The target is an HNH endonuclease: MTAGREDETGGPISGGPIDFDRLAVIRERFATDDRFTEVNDQPSFAPERLVCQYDRRLYPDRVQSARLEIVWFESGDFSLHYHETHETGAFNHRWDRHPSGHNTRDHIHPGPEAPTPGDDTTHPTDWRDVLSMALSEIDDRQRGFWIR

The starting design is an 84-residue minibinder: MERFKLFFLYIDDDGIYLEEIEDVTASEAVELREYRYERYKAAGDPGYAEHVKETARRFAEYSAERSEDPEDAELFRRALERFR

This is the structural model for those sequences.
Amino acid sequence: MTAGREDETGGPISGGPIDFDRLAVIRERFATDDRFTEVNDQPSFAPERLVCQYDRRLYPDRVQSARLEIVWFESGDFSLHYHETHETGAFNHRWDRHPSGHNTRDHIHPGPEAPTPGDDTTHPTDWRDVLSMALSEIDDRQRGFWIR
Amino acid sequence: MERFKLFFLYIDDDGIYLEEIEDVTASEAVELREYRYERYKAAGDPGYAEHVKETARRFAEYSAERSEDPEDAELFRRALERFR
């Protein structure tokens, strides 16, 4: 697929409405989480996503920054994108629930490059368990920097 | 004259993208939001059309309250009524 936008022949492709209430609840939960130094709606007046900045102290110096980006739709579809900026490159990993021509509705695009097609999977049904799963996997990666 | 950044979501086979459009005027921002609303409405995606309309309303409200340019503020106030 060469385009990240509307299909010219079949009309617009969309994820449906953003779940503003769900994002607000997630923001409130994460705002008090010590892993994050900032948790911001983007944009603030009508959030399309949350951007959660990880505390730099969780990472070695070669990892310049890390964040989790959260999009959630009223349908229950979502995208969680974990991104690290390195001195020479990046790490990208996504957990997705949405229709796809290449994958099942539940899938991941695994780090470090988040390739397409991704890997089919089954995510937890409950949104809190989805977030716990993603946070736990990120925690494991963070600890991996230090155990060696 | 004030410049704005807009956000629009898309889904394709590669994922969910947030399109950012920078350096638009107040008039362009309102026109782009109205165009997207009408297009999704015409395409029969009423859920997303209503989301686009609500986002446009919140944008106009937020911008009208914070605009330092009187012409832009008035434009946003008029836009707020259109997106009710």

The site combines the target's strand residues V71 and F73, a glycine-rich loop around S14, and a patch formed by F20, F45 and A46. The binder lays two strands against the target's sheet, while its second helix reaches both the loop and the patch. All structures and outcomes here come from computed models of the complex, with nothing measured. Each mutant is made from, and compared with, the baseline, meaning the best design so far.

Q: What does Y48Q+T55V+R58F, all in the binder's second helix, do to the starting design?

A: It is predicted to be very harmful. In the baseline, binder Y48 rests on target S14 and G16, and binder T55 on target A46. Binder R58 lies across target F20, F45 and A46 and hydrogen-bonds to the F45 backbone, which a phenylalanine side chain cannot do. That may contribute, but the mutant has no reliable modelled position, and the three effects cannot be separated.

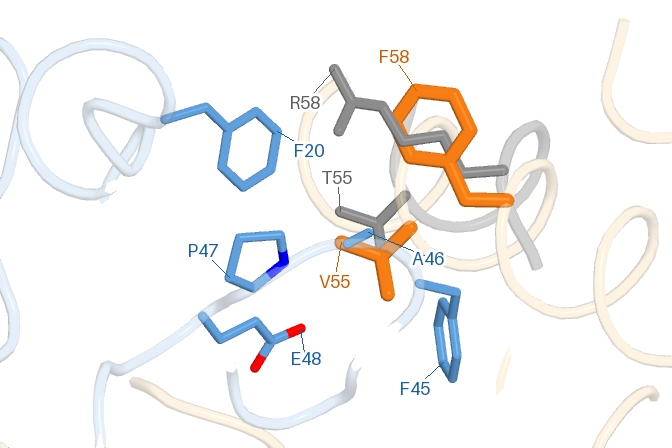
R58F and T55V near target F20, F45 and A46, with old side chains gray, new ones orange and target residues blue. Only one of the repeated predictions is pictured each time, with dashes for its possible hydrogen bonds; the text counts only contacts that most of the models share.

Q: How does K41L+Y48W, one mutation in each helix, fare?

A: It underperforms in silico. Binder K41 has no lasting contact with the target, whereas Y48 sits against the target's S14 loop. Tryptophan keeps an aromatic ring there but may be too bulky. This is only an inference, since the mutant's placement is uncertain and K41L could also matter.

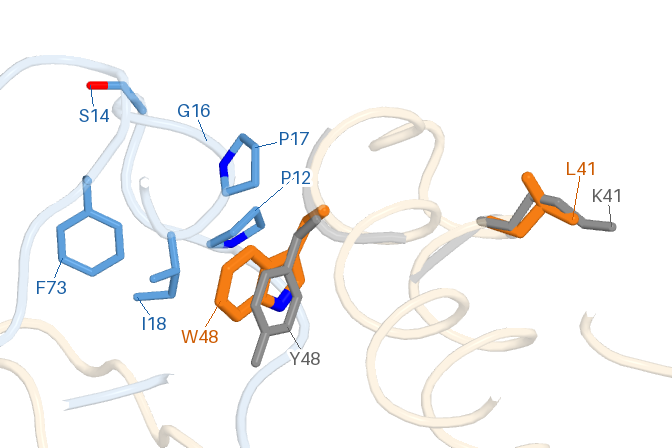
Y48W and K41L with target P12, S14, G16 and F73.

Q: What follows from P46L+Y62H, toward opposite ends of the second helix?

A: The pair is predicted to be helpful and joins the baseline. Binder position 46 has no steady target contact with either side chain, and H62 lies against target F45 as the larger tyrosine ring does. Binder D13 gains a backbone hydrogen bond to target S100 but leaves target H102, and binder D14 and H51 lose hydrogen bonds to target T116 and E48, respectively. These mixed changes do not clearly explain the gain.

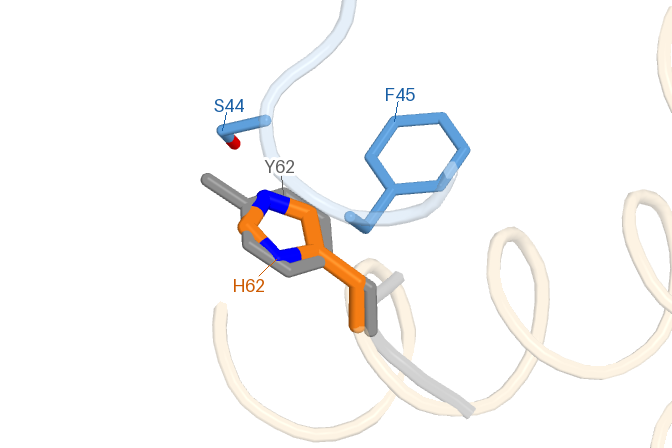
Y62H beside target S44 and F45.

Q: What about S63F, the next position along that helix?

A: This mutant underperforms badly in silico. Binder S63 makes no consistent target contact, and the mutant cannot be placed with confidence, so contacts offer no explanation. A large ring replacing a small serine might disturb the binder's own packing.

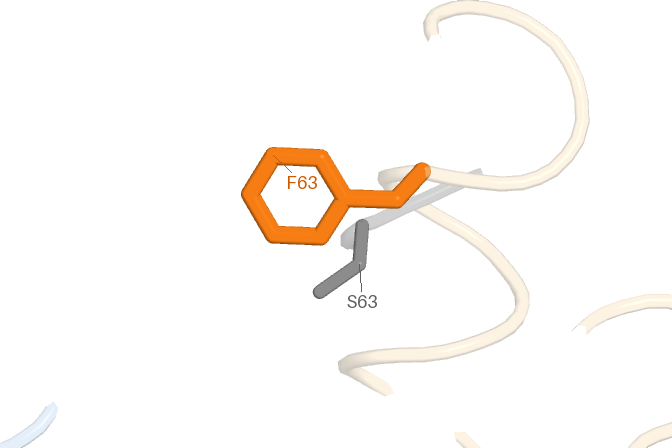
S63F laid onto the baseline pose, with no target residue near enough to draw.

Q: How does the design respond to D45L, in the loop between the helices?

A: The mutation is predicted to be harmful. Binder D45 hydrogen-bonds to target S14, whereas leucine has no polar group and only grazes it. The binder shifts, gaining a salt bridge from its E20 to target R49 but losing contacts with target G15, G16 and H98. As a lone mutation, this suggests that the hydrogen bond helps position the binder on the target loop.

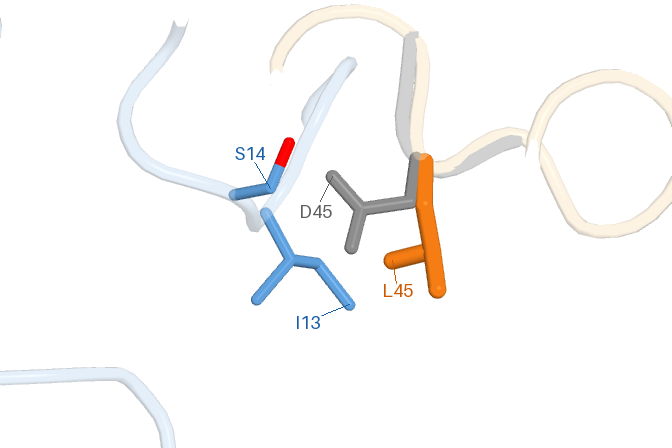
D45L near target I13 and S14, with the old binder laid onto the new pose.

Q: What is the effect of I16V+S27E+E54K, spread over the second strand and both helices?

A: It outperforms the baseline in silico, and all three mutations are carried forward. Binder V16, a carbon smaller than isoleucine, keeps target V71, F73 and S79 but no longer reaches H98. Binder K54 settles against target F20, which glutamate only brushes, perhaps because lysine has a longer nonpolar stem. Position 27 stays out of the interface. Elsewhere, binder D12 gains a salt bridge with target R5, and binder D14 regains its bond to target T116. No single mutation can take the credit.

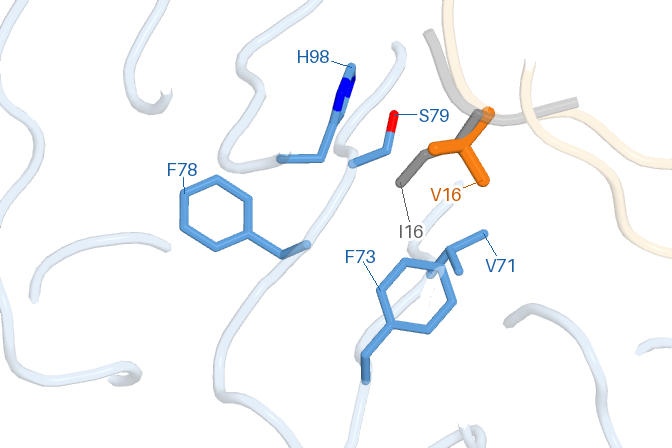
I16V among target V71, F73, S79 and H98.

Q: Where does R36N+H51W+K54Y, all in the helices, leave the design?

A: It falls far behind in silico. In the baseline, binder R36 touches target A3, binder H51 fits against target P17, I18 and F20, and binder K54 shares that F20. Two larger aromatics a helical turn apart may crowd this spot, though no dependable pose is available to show it.

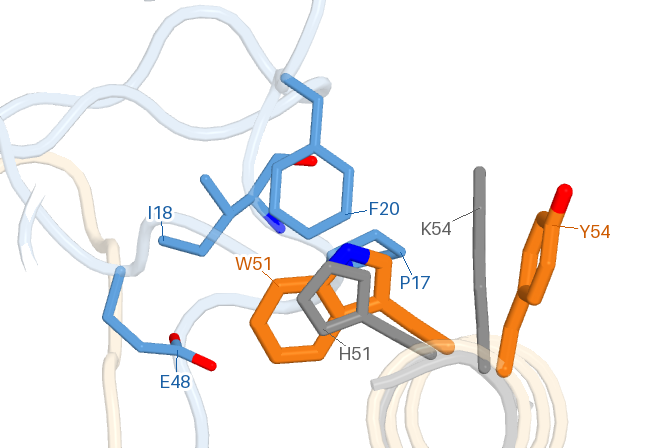
H51W and K54Y laid onto the baseline pose near target P17, I18 and F20.

Q: What happens with E19L+V24A+L32F, in the second strand and first helix?

A: The set is predicted to be harmless but brings no gain, so the baseline stays. Binder L19 lies against target M1, T2 and A3, a stretch that glutamate only skims. Binder F32 loses leucine's contact with target M1, and position 24 remains outside the interface. As the binder shifts, its Y10 also leaves target G4 and R5, so gains and losses may cancel.

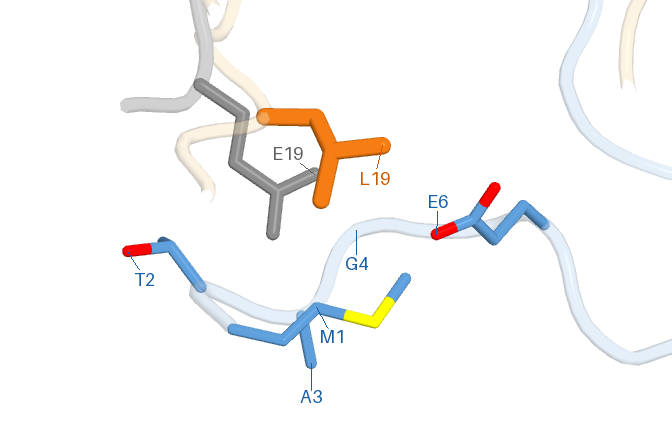
E19L beside target M1, T2, A3 and G4.

Q: How does E20D+H51Q, in the second strand and second helix, compare?

A: It underperforms by a wide margin in silico. Binder Q51 keeps target I18 and hydrogen-bonds to target E48, but gives up the histidine's contacts with P17 and F20. The shorter binder D20 loses a faint contact with target R49, and the pose moves, breaking the salt bridge to target R5. Histidine's compact, flat ring may suit this niche better than a flexible amide, although E20D could share the blame.

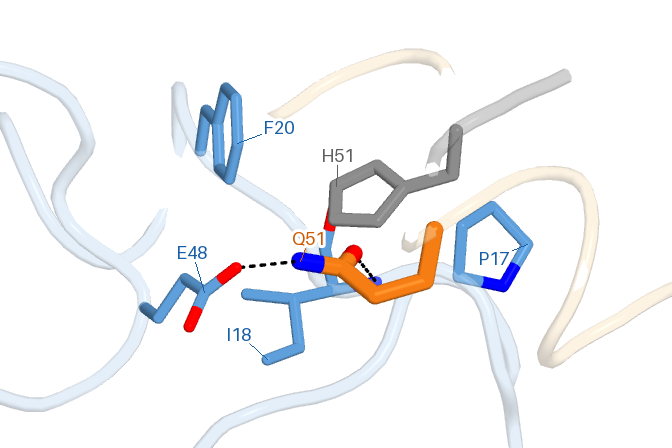
H51Q with target P17, I18, F20 and E48.

Q: What does I11V, in the first strand, do on its own?

A: It is predicted to be helpful and enters the baseline. Binder V11 touches target I13 and S14 just as isoleucine does, and binder D14 loses its hydrogen bond to target T116, so the contacts do not account for the gain. Possibly the smaller side chain, still branched and suited to a strand, fits more easily against the loop.

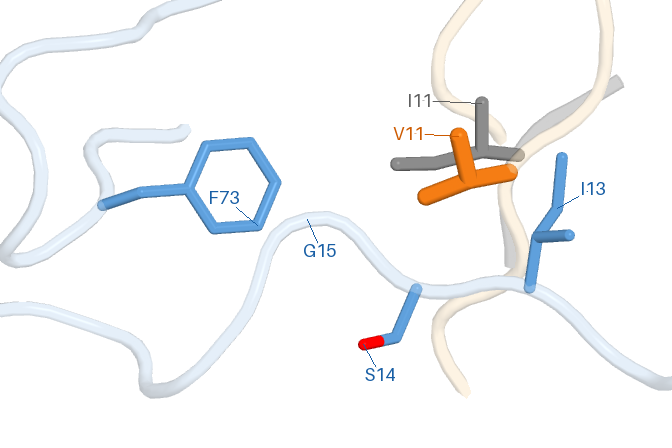
I11V beside target I13, S14, G15 and F73.

Q: What comes of V11E+H51V+F59M, in the first strand and second helix?

A: The predicted effect is very harmful. Binder V11 normally meets target I13 and S14, and binder F59 meets target F45. Binder H51 covers target P17, I18 and F20, and in this baseline also hydrogen-bonds to the I18 backbone. The mutations put a charge beside a nonpolar residue and remove two rings. Any of these could matter, and the modelled complex is too uncertain to say which.

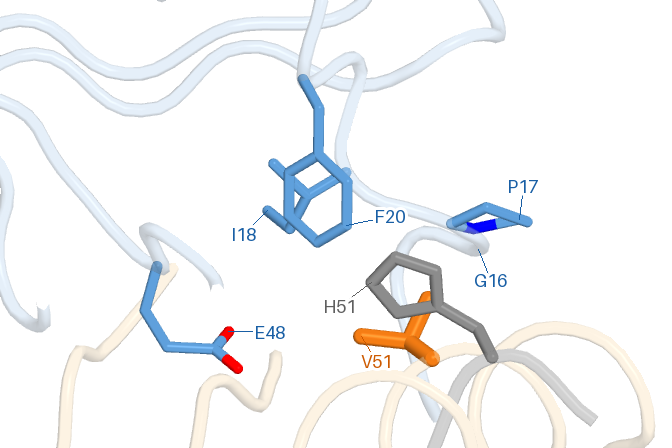
H51V laid onto the baseline pose near target P17, I18 and F20.

Q: How do the helix mutations L32I+Y35I+R58M perform?

A: Together they underperform severely in silico. Binder M58 still covers target F20, F45 and A46, but lacks arginine's hydrogen bond to the F45 backbone, suggesting that nonpolar contact alone is insufficient. Binder positions 32 and 35 have no steady target contact before or after, yet R39 and Y40 on the same helix lose target P12. A disturbed first helix is therefore another possible cause.

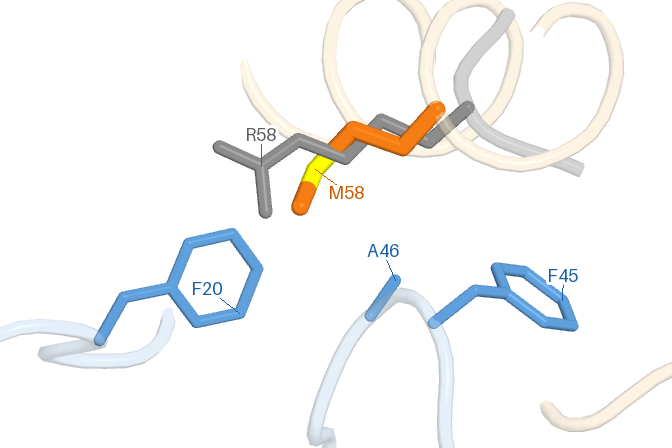
R58M against target F20, F45 and A46.

Q: What about D45E+Y48H, around the start of the second helix?

A: This pair is predicted to be strongly harmful. Binder E45 keeps the negative charge but loses the hydrogen bond to target S14, only glancing off target T9 and G10. Binder H48 holds neither of tyrosine's contacts, target S14 and G16. The binder shifts, and its first helix lets go of target P12. Side-chain length and shape seem to matter along this loop even when the chemistry is similar.

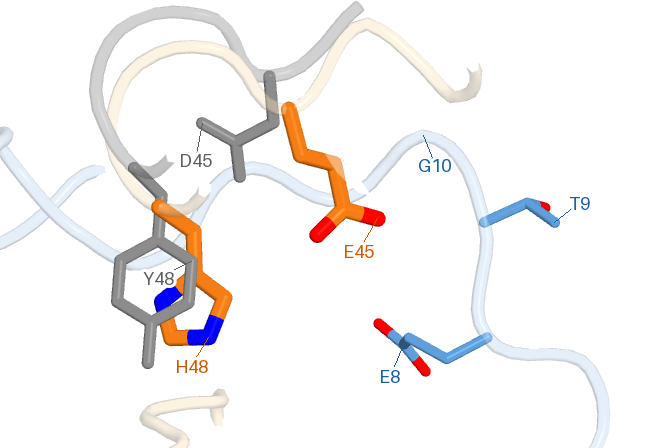
Y48H and D45E with target E8, T9 and G10, the old binder laid onto the new pose.

Q: What results from F7H+V16K+L32H, in both strands and the first helix?

A: In silico, it greatly underperforms the baseline. Binder F7 ordinarily rests on target Q42 and P43, and binder V16 on target V71, F73 and S79, while L32 has no stable target partner. Burying lysine's charge on that largely nonpolar surface is a plausible cost, but V16K is not tested alone and no trustworthy pose emerges.

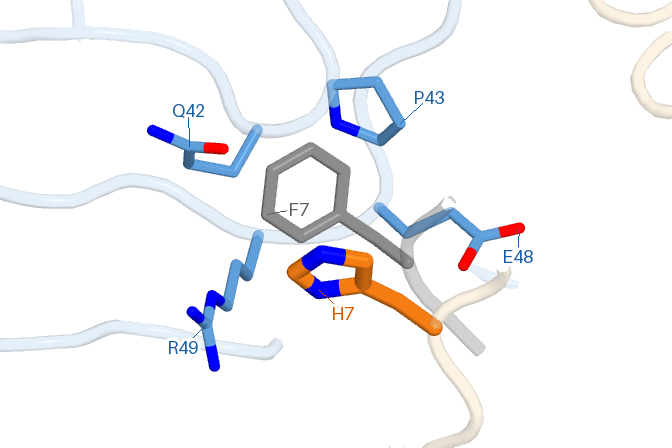
F7H near target Q42, P43, E48 and R49.

Q: How does L18K+E19Q, at adjacent second-strand positions, turn out?

A: It is predicted to do considerable harm. Binder L18 lies against target E48 and R49, while binder E19 has no regular contact. Lysine might pair with the target's glutamate, but it would also approach the arginine and replace a branched nonpolar surface. With the mutant's position unresolved, that explanation remains tentative.

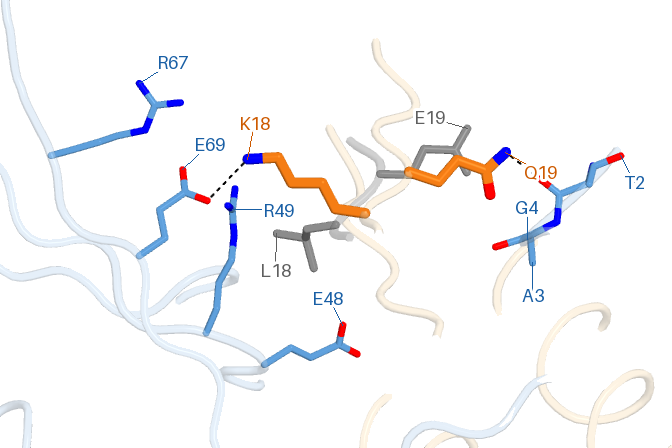
L18K and E19Q with target T2, A3, E48 and R49.

Q: What does D12G+D45P+R58L, in the first strand, the loop between the helices and the second helix, do?

A: The combination is predicted to be highly harmful. In the baseline, binder D12 touches target R5, while binder D45 and R58 hydrogen-bond to target S14 and the F45 backbone, respectively. Proline and leucine side chains cannot make those bonds, and glycine may loosen the strand. No convincing complex is modelled, so the individual costs are unknown.

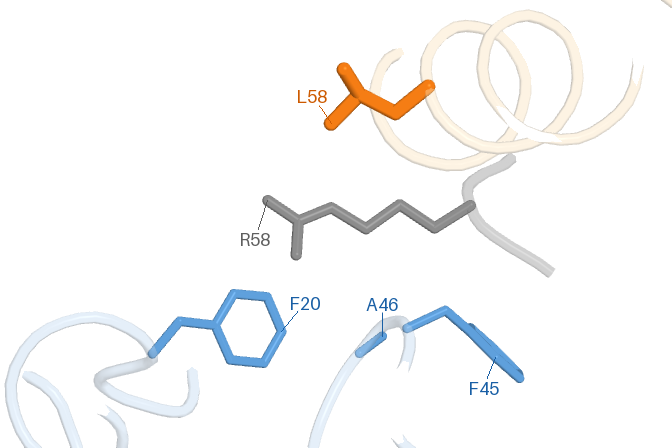
R58L laid onto the baseline pose near target F20, F45 and A46.

The best design overall carries I11V+I16V+S27E+P46L+E54K+Y62H. It far outperforms the start in silico and has a confidently predicted interface.

Its sequence is: MERFKLFFLYVDDDGVYLEEIEDVTAEEAVELREYRYERYKAAGDLGYAEHVKKTARRFAEHSAERSEDPEDAELFRRALERFR

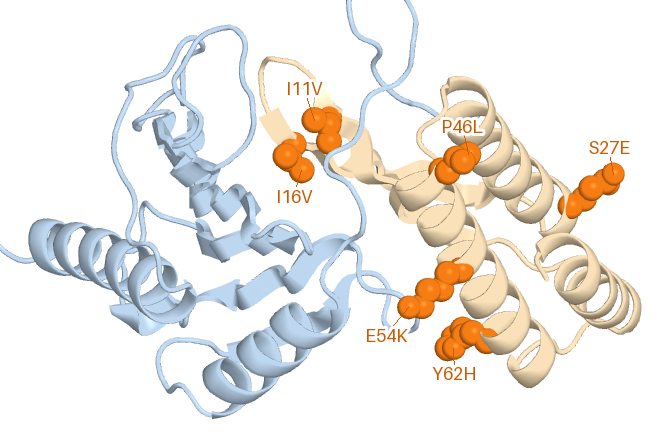
The whole final complex, with the target pale blue, the binder pale orange and side chains that differ from the start as orange spheres.

The predictions favor a binder with nonpolar side chains along its strands: F7 on target Q42 and P43, L9 and V16 on target V71 and F73, V11 on target I13 and S14, and L18 on target E48 and R49. Valine is preferred to isoleucine at 11, and is at least compatible at 16. Around these, binder E20 and R39 form modelled salt bridges with target R49 and E6.

Along the target's glycine-rich loop, the favored binder residues are a short hydrogen-bonding aspartate at 45, tyrosine at 48 and a compact histidine ring at 51. Target F45 is met by rings at binder positions 59 and 62 and by arginine at 58, which supplies both packing and a hydrogen bond to the target backbone.

The predictions argue against charges at binder positions 11, 16 and 18, a bulky ring at 63, and replacing D45, Y48, H51 or R58. Of these warnings, only D45L and S63F rest on single mutations, and the others are inferred from combinations.